# Side-chain replacements in a minibinder against a PRELI/MSF1 domain protein

The target is a PRELI/MSF1 domain-containing protein from Clavicipitaceae.

Target sequence: MKVFSNSVTYNYSWDEVSTANWRKYGPWNNKSEHVIAVDTLSREVDPKTGILRTERLITCKQTAPDWIKTLMGTSMDVSYVFEASYVDPSNKTLTMVSQNLTWNNLVNVQEEVIYKPMGEHQTQFVQSARITALCGGWQRIKNSIEDTLVTRFKENAVKGREGFERVLEMSRIVFAEEKARQRQLM

Starting binder sequence: MRKVIVFYAKFRRSRGGKGEESEEIKLPSHTPEYIRRLYYLILLQEAEAISDGNDDFRIYEELE

This is the structural model for those sequences.
Amino acid sequence: MKVFSNSVTYNYSWDEVSTANWRKYGPWNNKSEHVIAVDTLSREVDPKTGILRTERLITCKQTAPDWIKTLMGTSMDVSYVFEASYVDPSNKTLTMVSQNLTWNNLVNVQEEVIYKPMGEHQTQFVQSARITALCGGWQRIKNSIEDTLVTRFKENAVKGREGFERVLEMSRIVFAEEKARQRQLM
Amino acid sequence: MRKVIVFYAKFRRSRGGKGEESEEIKLPSHTPEYIRRLYYLILLQEAEAISDGNDDFRIYEELE
């Protein structure tokens, strides 16, 4: 098992982050090209807590090296990820937990992302991922699979920060216009 | 039965899908205004990100 950990501070309020999150796979993010489909499977608000729970299926380009595809016995050109997200406005947290569906008998990848306020105008992003090769065989092969996937998380984290920063910057106008419209209606 | 506020979006998916799709967020009618406005913005942001420009947004009450 290998662990990837990452933390970023965004100079945007939690309200801005928690609303802009839903544009992160849209055309404003030029660093999400590897994500080719996002499908909402369910969305409900818990009437007791007000927490918005969303389940999504995320389809990505398969970027595993050919030697890993050969070991897995497949040439799939896409990978599928299940995501459950929780918007908790009372505690001002946005939590996303993700798990691989593709090759889940051979490797387990679990990711957790938490956004929470760091003051009135900043939001802390905390990311952790646990990667465990489940395939039989030599420990060296398992370590190589886990190391390859950790490297992919490191690369994606850099792109993810850059792409979401762009989304936040562009969505600030939409957020400000909507707040102005709501004040006029009050 | 109880009243809920429904934020509804109907749009044509521009990514990965075909035809018209709909998404909704249902809240108890007594949900605090801050939470209602936040979830309205969430739905608006998501629909604008994936729509090809033919959106139908509605806010209404219904009984559940």
């Amino acid at each position: 098992m290998k662990v990837f950990s990452n933390s970023v501070t965004y100079n945007y309020s939690w309200d801005e982050v928690s609303t802009a999150n839903w544009r992160k796979y849209g055309p404003w993010n030029n660093k999400s090209e590897h994500v080719i489909a996002v499908d909402t499977l369910s969305r409900e608000v818990d009437p007791k807590t007000g927490i918005l729970r969303t389940e999504r299926l995320i389809t990505c380009k398969q970027t595993a090296p050919d030697w890993i595809k050969t070991l897995m016995g497949t040439s799939m050109d896409v990978s599928y990820v299940f995501e459950a997200s929780y918007v908790d406005p009372s505690n001002k947290t946005l939590t996303m937990v993700s798990q691989n569906l593709t090759w889940n008998n051979l490797v387990n990848v679990q990711e957790e992302v938490i956004y929470k306020p760091m003051g009135e105008h900043q939001t802390q992003f905390v990311q952790s991922a646990r990667i465990t090769a489940l395939c039989g065989g030599w420990q060296r092969i398992k370590n190589s699979i886990e190391d390859t996937l950790v490297t992919r998380f490191k690369e994606n984290a850099v792109k993810g920060r850059e792409g979401f920063e762009r989304v936040l910057e562009m969505s600030r106008i939409v957020f400000a216009e909507e707040k102005a419209r709501q004040r006029q209606l009050m | 039965m109880r009243k809920v506020i429904v934020f509804y979006a109907k749009f044509r998916r521009s990514r990965g899908g075909k035809g018209e799709e709909s998404e909704e967020i249902k809240l108890p009618s007594h949900t605090p205004e801050y939470i209602r406005r936040l979830y309205y913005l969430i739905l608006l942001q998501e629909a604008e990100a994936i729509s090809d420009g033919n959106d139908d947004f509605r806010i209404y009450e219904e009984l559940e």

All structures and binding effects described here are computed rather than measured, and may be in error.

## Mutant 1

The triple replacement R37→Y + L43→E + E46→A in the binder helix is predicted to destabilize the complex severely. In the parent, here the starting design, R37 hydrogen-bonds to target Q182, L43 grazes target R43, and E46 lies against target W22 while forming salt bridges with target R43 and R56. The mutant cannot be placed reliably on the target and is discarded. Losing the salt bridges is a plausible cause, although the three effects cannot be separated.

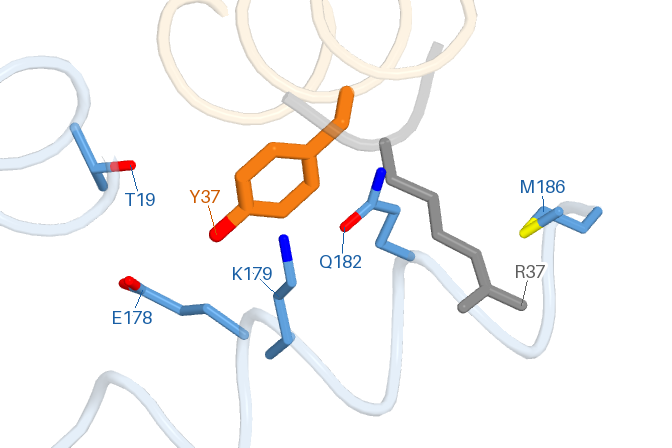
Binder R37→Y near target E178, K179 and Q182, with the old side chain in gray, the new one in orange and target residues in blue. Dashes in these pictures mark polar contacts in a single prediction; the text follows the consensus of the predictions, so the two can differ.

## Mutant 2

On its own, I42→D is predicted to destabilize the complex greatly. Binder I42 projects from the helix onto target T19, W22, L52 and V87, and no dependable binding mode emerges with aspartate. A short, charged side chain probably pays to shed water at this largely nonpolar patch while restoring little of the packing. Isoleucine stays.

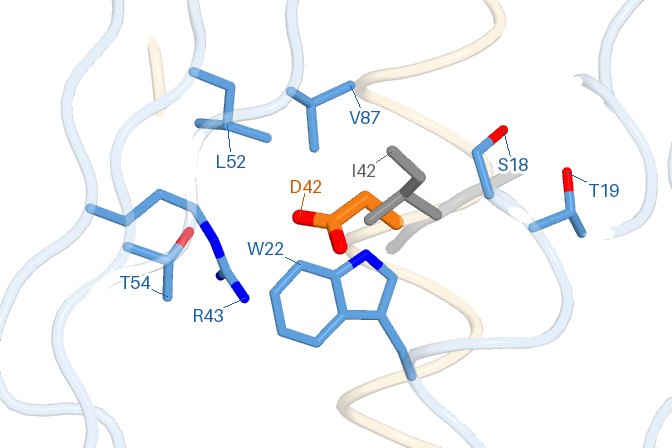
Binder I42→D among target T19, W22, L52 and V87.

## Mutant 3

G16→M + Q45→N is predicted to stabilize the complex. Binder loop position 16 makes no persistent contact before or after. On the helix, N45 keeps glutamine's hydrogen bond and packing with target R23, and exchanges packing against target T19 for a hydrogen bond to its backbone. Binder L38, E48 and D52 gain packing with target D15, R23 and P27, respectively. The shorter amide may let the helix settle closer, but its effect is not isolated. Both replacements enter the parent.

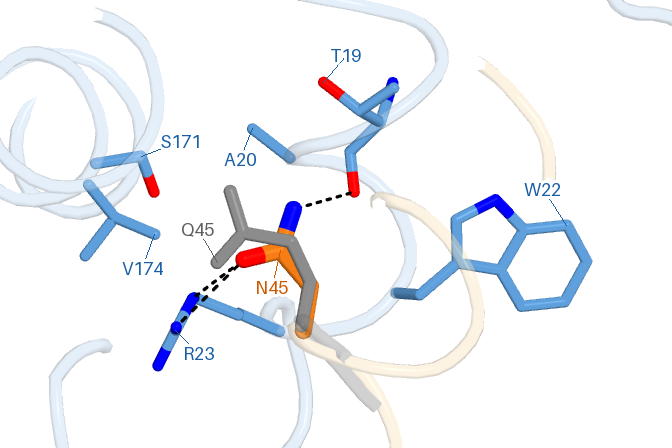
Binder Q45→N beside target T19, A20, W22 and R23.

## Mutant 4

With E23→L, the prediction is a more stable complex. This position on the binder's second strand gives up a salt bridge with target R43 and rests against target T40 instead, while binder D52 loses contact with target P27. Nonpolar packing may be worth more here than the ion pair, perhaps because binder E46 already pairs with the same arginine. This mutant becomes the parent.

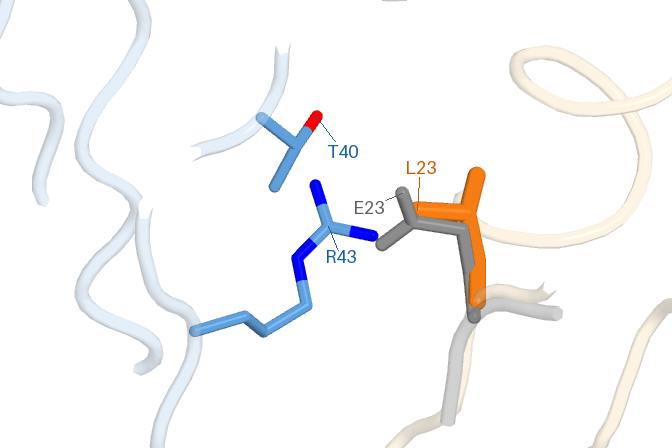
Binder E23→L with target T40 and R43.

## Mutant 5

E33→Y + A49→D is predicted to destabilize the complex. In the binder helix, E33 only brushes target M186, and Y33 finds no lasting partner. Binder D49 preserves alanine's contact with target R23 and adds a hydrogen bond to the backbone of target G26. However, binder L38 loses its packing against target D15 and T19, and binder N45 loses its bond to the target T19 backbone. The new bond may come at the expense of the helix's overall fit. Neither replacement is kept.

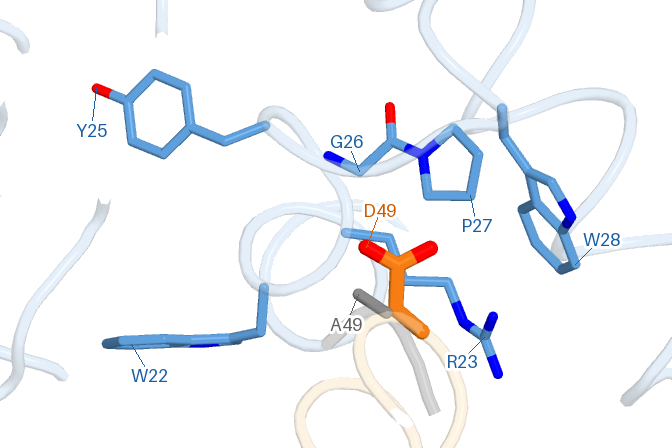
Binder A49→D near target R23, G26 and P27.

## Mutant 6

R15→Y + R37→W leaves predicted stability essentially unchanged. Binder loop residue 15 trades a marginal contact with target V35 for one with target Y25. Binder R37 packs against target Q182 and R183, with a backbone hydrogen bond to the former, whereas W37 spreads over target F175, K179 and Q182 and bonds to the target E178 backbone. The old and new contacts appear comparable in value, and the parent is retained.

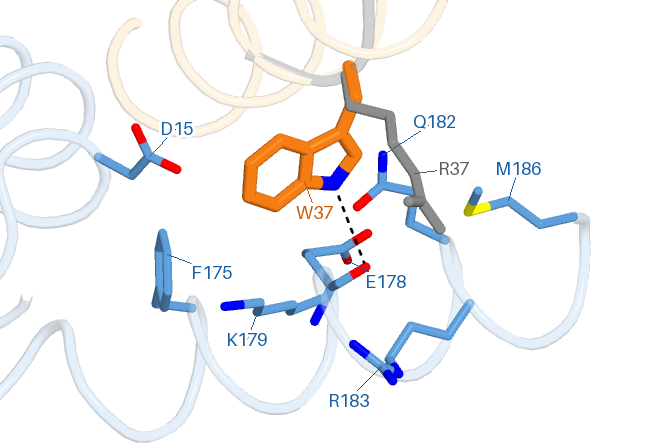
Binder R37→W alongside target F175, E178, K179, Q182 and R183.

## Mutant 7

Destabilization is predicted for M16→I + I25→V. In the current parent, binder M16 lies against target I36 and A37; isoleucine shifts to target Y25, A37 and V38. On the binder strand, V25 still reaches target R43 but no longer target L52. Binder P28 and L38 also lose contact with target P47 and D15, respectively. Valine may be too short for this hydrophobic contact, though the loop replacement could contribute. The parent stands.

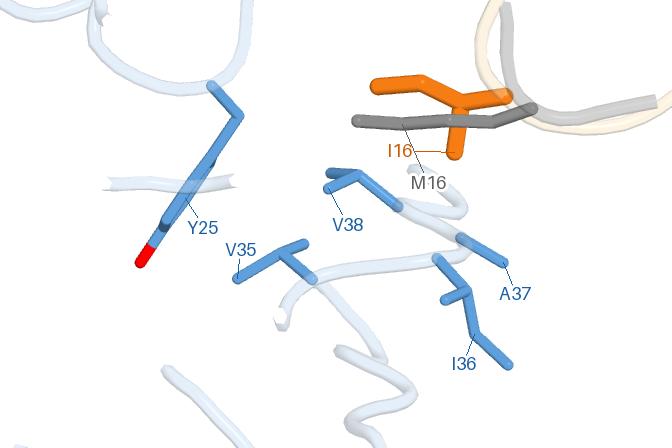
Binder M16→I next to target Y25, I36, A37 and V38.

## Mutant 8

Y40→Q has no appreciable effect on predicted stability. Binder Y40 hydrogen-bonds to target E178 and R181 and leans on target Q182, while glutamine scarcely reaches target E178. These polar contacts seem to add little, possibly because water satisfies the same groups equally well. Tyrosine is retained.

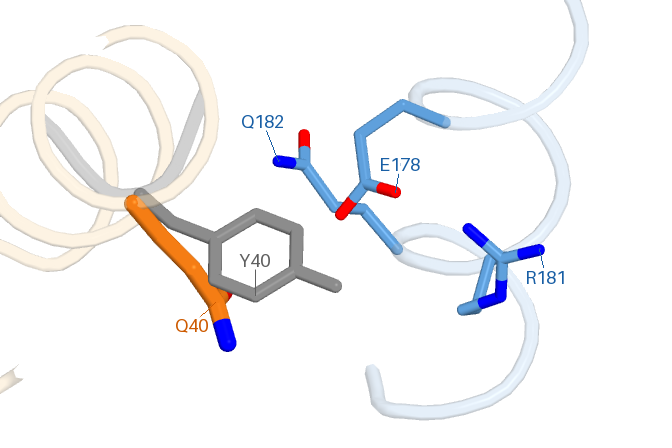
Binder Y40→Q facing target E178, R181 and Q182.

## Mutant 9

M16→G + L27→M + N45→F is predicted neither to stabilize nor to destabilize the complex. Binder G16 keeps only faint contact with target I36 and A37, and M27 covers target V45 as leucine does. Binder F45 replaces asparagine's hydrogen bonds with packing across target T19, A20, R23, S171 and V174. Elsewhere, binder Y34 moves from target D15 to target P89 and S90, and binder E48 meets target W28. Gains and losses may cancel, and the mutant is not carried forward.

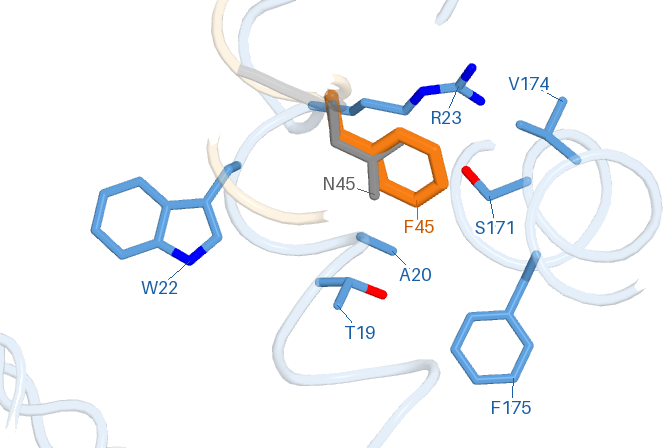
Binder N45→F amid target T19, A20, R23, S171 and V174.

## Mutant 10

For L27→E + E46→D, the predicted destabilization is large, and no reliable arrangement of the complex is found. The first replacement puts a charge where binder leucine meets the nonpolar target V45. The second keeps the charge at binder position 46 but shortens its reach toward target W22, R43 and R56. Either could account for the loss, and both are dropped.

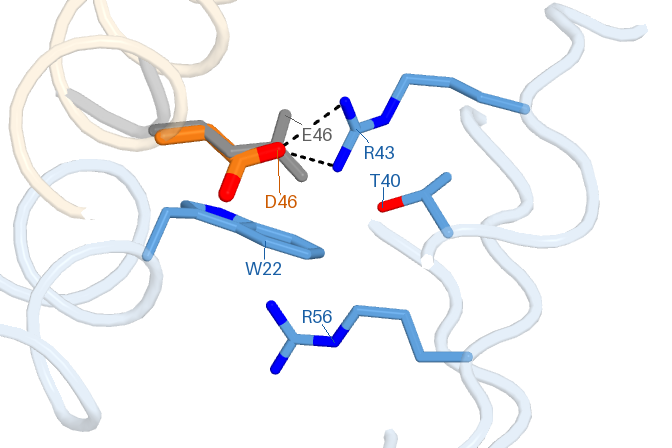
Binder E46→D with target W22, T40, R43 and R56.

## Mutant 11

R15→H + E24→Q + P28→V is predicted to destabilize the complex sharply, leaving the binder's placement uncertain. In the parent, R15 and E24 only skim target V35 and R43, respectively, while P28 sits against target P47. Such modest contacts do not explain so large an effect. Proline might help shape the binder's second strand, but that is conjecture. The parent is unchanged.

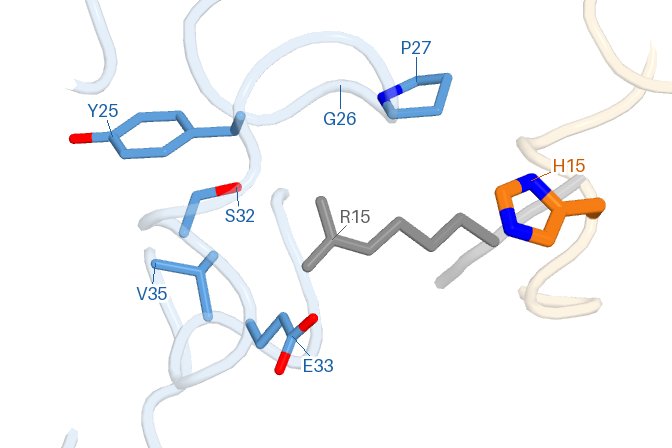
Binder R15→H, with the mutant superimposed on the parent's pose, near target Y25, S32 and V35.

## Mutant 12

The single replacement I42→A is predicted to destabilize the complex strongly. Alanine removes most of the side chain that contacts target T19, W22, L52 and V87, and the mutant has no trustworthy docked structure. Because alanine adds no charge, this result and mutant 2 together suggest that the patch needs hydrophobic bulk. Binder I42 again stays.

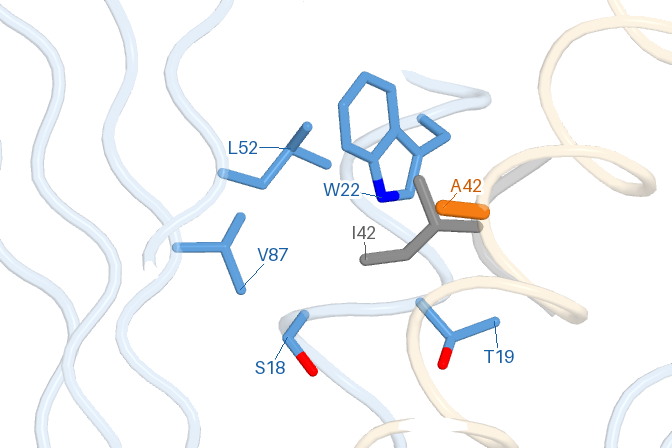
Binder I42→A surrounded by target S18, T19, W22, L52 and V87.

## Mutant 13

Stabilization is predicted for M16→G + L27→M. Binder G16 gives up side-chain packing but forms a main-chain hydrogen bond with the backbone of target I36, and M27 maintains contact with target V45. Binder F7 gains contact with target M186, Y34 switches from target D15 to target P89 and S90, and binder L38 also leaves target D15.

Glycine's flexibility may help the backbones pair, although neither replacement is tested alone. Mutant 9 differs only by N45→F, which suggests that phenylalanine cancels the benefit despite its broader packing. The double mutant becomes the parent.

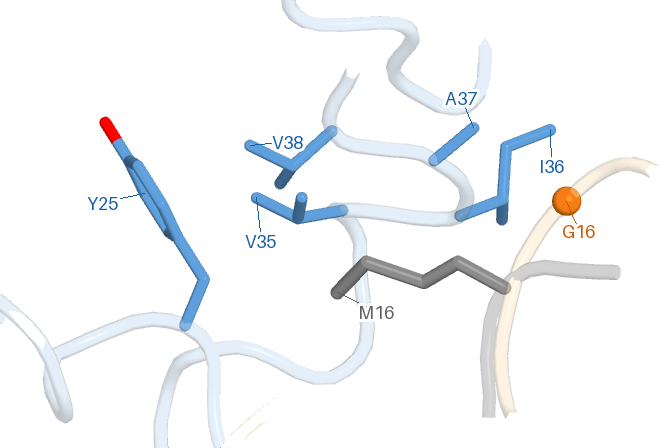
Binder M16→G beside target V35, I36, A37 and V38.

## Mutant 14

Predicted stability is about the same after K3→R + R15→K. Position 3, on the binder's first strand, has no regular target partner with either residue. Binder R15 now hydrogen-bonds to the backbones of target Y25 and V35 and lies against target I36. Lysine reproduces these contacts, so either long, basic donor seems to serve. Neither replacement is adopted.

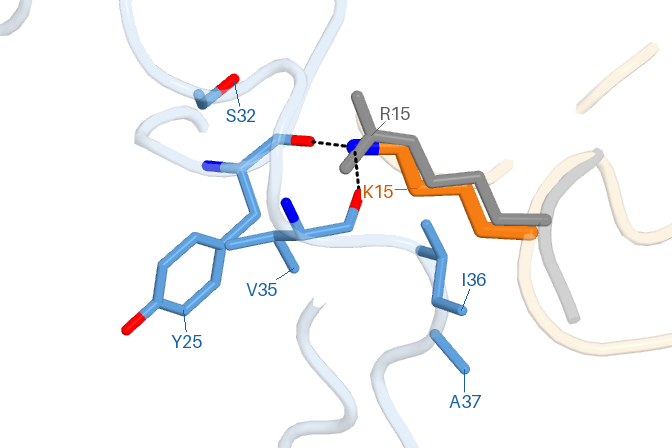
Binder R15→K near target Y25, V35 and I36.

## Mutant 15

M27→L + N45→R makes little difference to the predicted stability of the complex. Binder residue 27 contacts target V45 either way. Binder R45 hydrogen-bonds to target T19 and gains a salt bridge with target E178, but loses asparagine's bond to target R23 and brings a like charge close to it. Among other shifts, binder R15 gains a bond to the target S32 backbone and binder R13 loses one to the target V38 backbone. Attraction and repulsion may roughly balance, and the parent is kept.

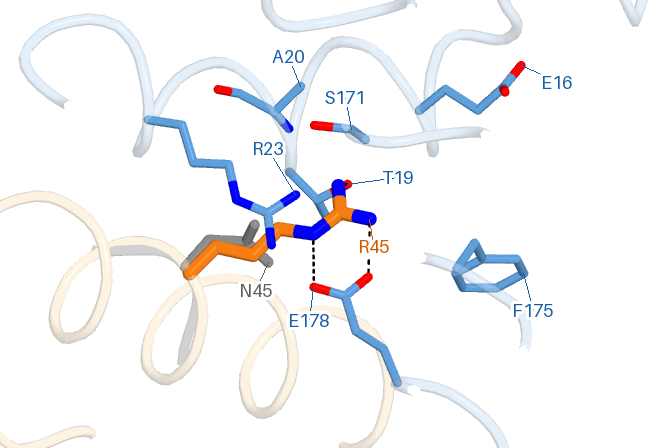
Binder N45→R with target T19, R23 and E178.

## Mutant 16

R12→Q + R15→K + D55→V is predicted to stabilize the complex. Binder positions 12 and 55 make no sustained target contact before or after. Binder K15 keeps arginine's contacts and adds packing against target A37. Binder Y34 and L38 return to target D15, the former leaving target P89 and S90, and binder F7 releases target M186. Since R15→K is also part of the neutral mutant 14, the contacts do not clearly explain the gain; the other replacements may act through the binder's own conformation. All three are kept.

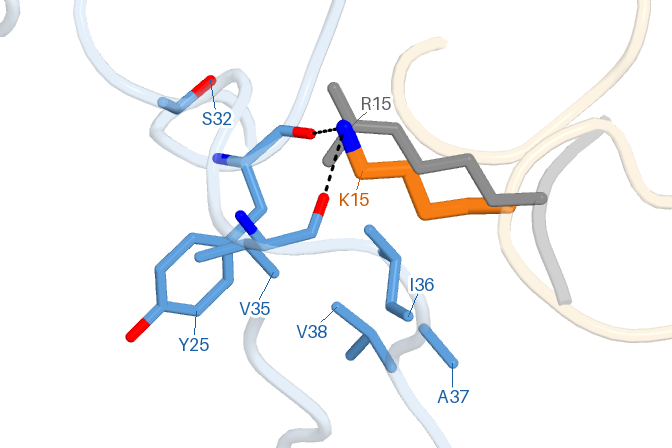
Binder R15→K alongside target Y25, V35, I36 and A37.

## Final design and target preferences

Mutant 16 is the best design, with a complex predicted to be far more stable than the starting one. Its net replacements are R12→Q + R15→K + E23→L + L27→M + Q45→N + D55→V.

Final binder sequence: MRKVIVFYAKFQRSKGGKGEESLEIKMPSHTPEYIRRLYYLILLNEAEAISDGNVDFRIYEELE

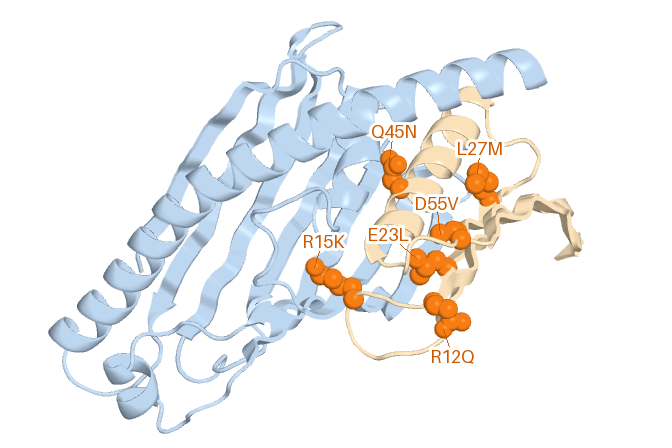
The final complex, with the target in pale blue, the binder in pale orange and side chains that differ from the start as orange spheres.

The predictions favor a binder helix anchored by a bulky hydrophobic residue, I42, against target T19, W22, L52 and V87. Binder L38, Y39 and L41 extend this face, although they are never varied. Combined replacements also point to glutamate at binder position 46, reaching target R43 and R56, and to a compact hydrogen-bonding amide at 45, where arginine appears tolerated. Binder positions 37 and 40 seem more permissive.

Beside the helix, the predictions favor nonpolar binder strand residues: L23 on target T40, I25 on target L52 and M27 on target V45. The binder loop engages the target backbone through lysine or arginine at 15 and glycine at 16. The clearest thing to avoid is a small or acidic residue at binder position 42. Less certainly, because the replacements come in groups, the predictions disfavor shortening binder E46 or I25, placing an acid at 27 or 49, and removing binder P28.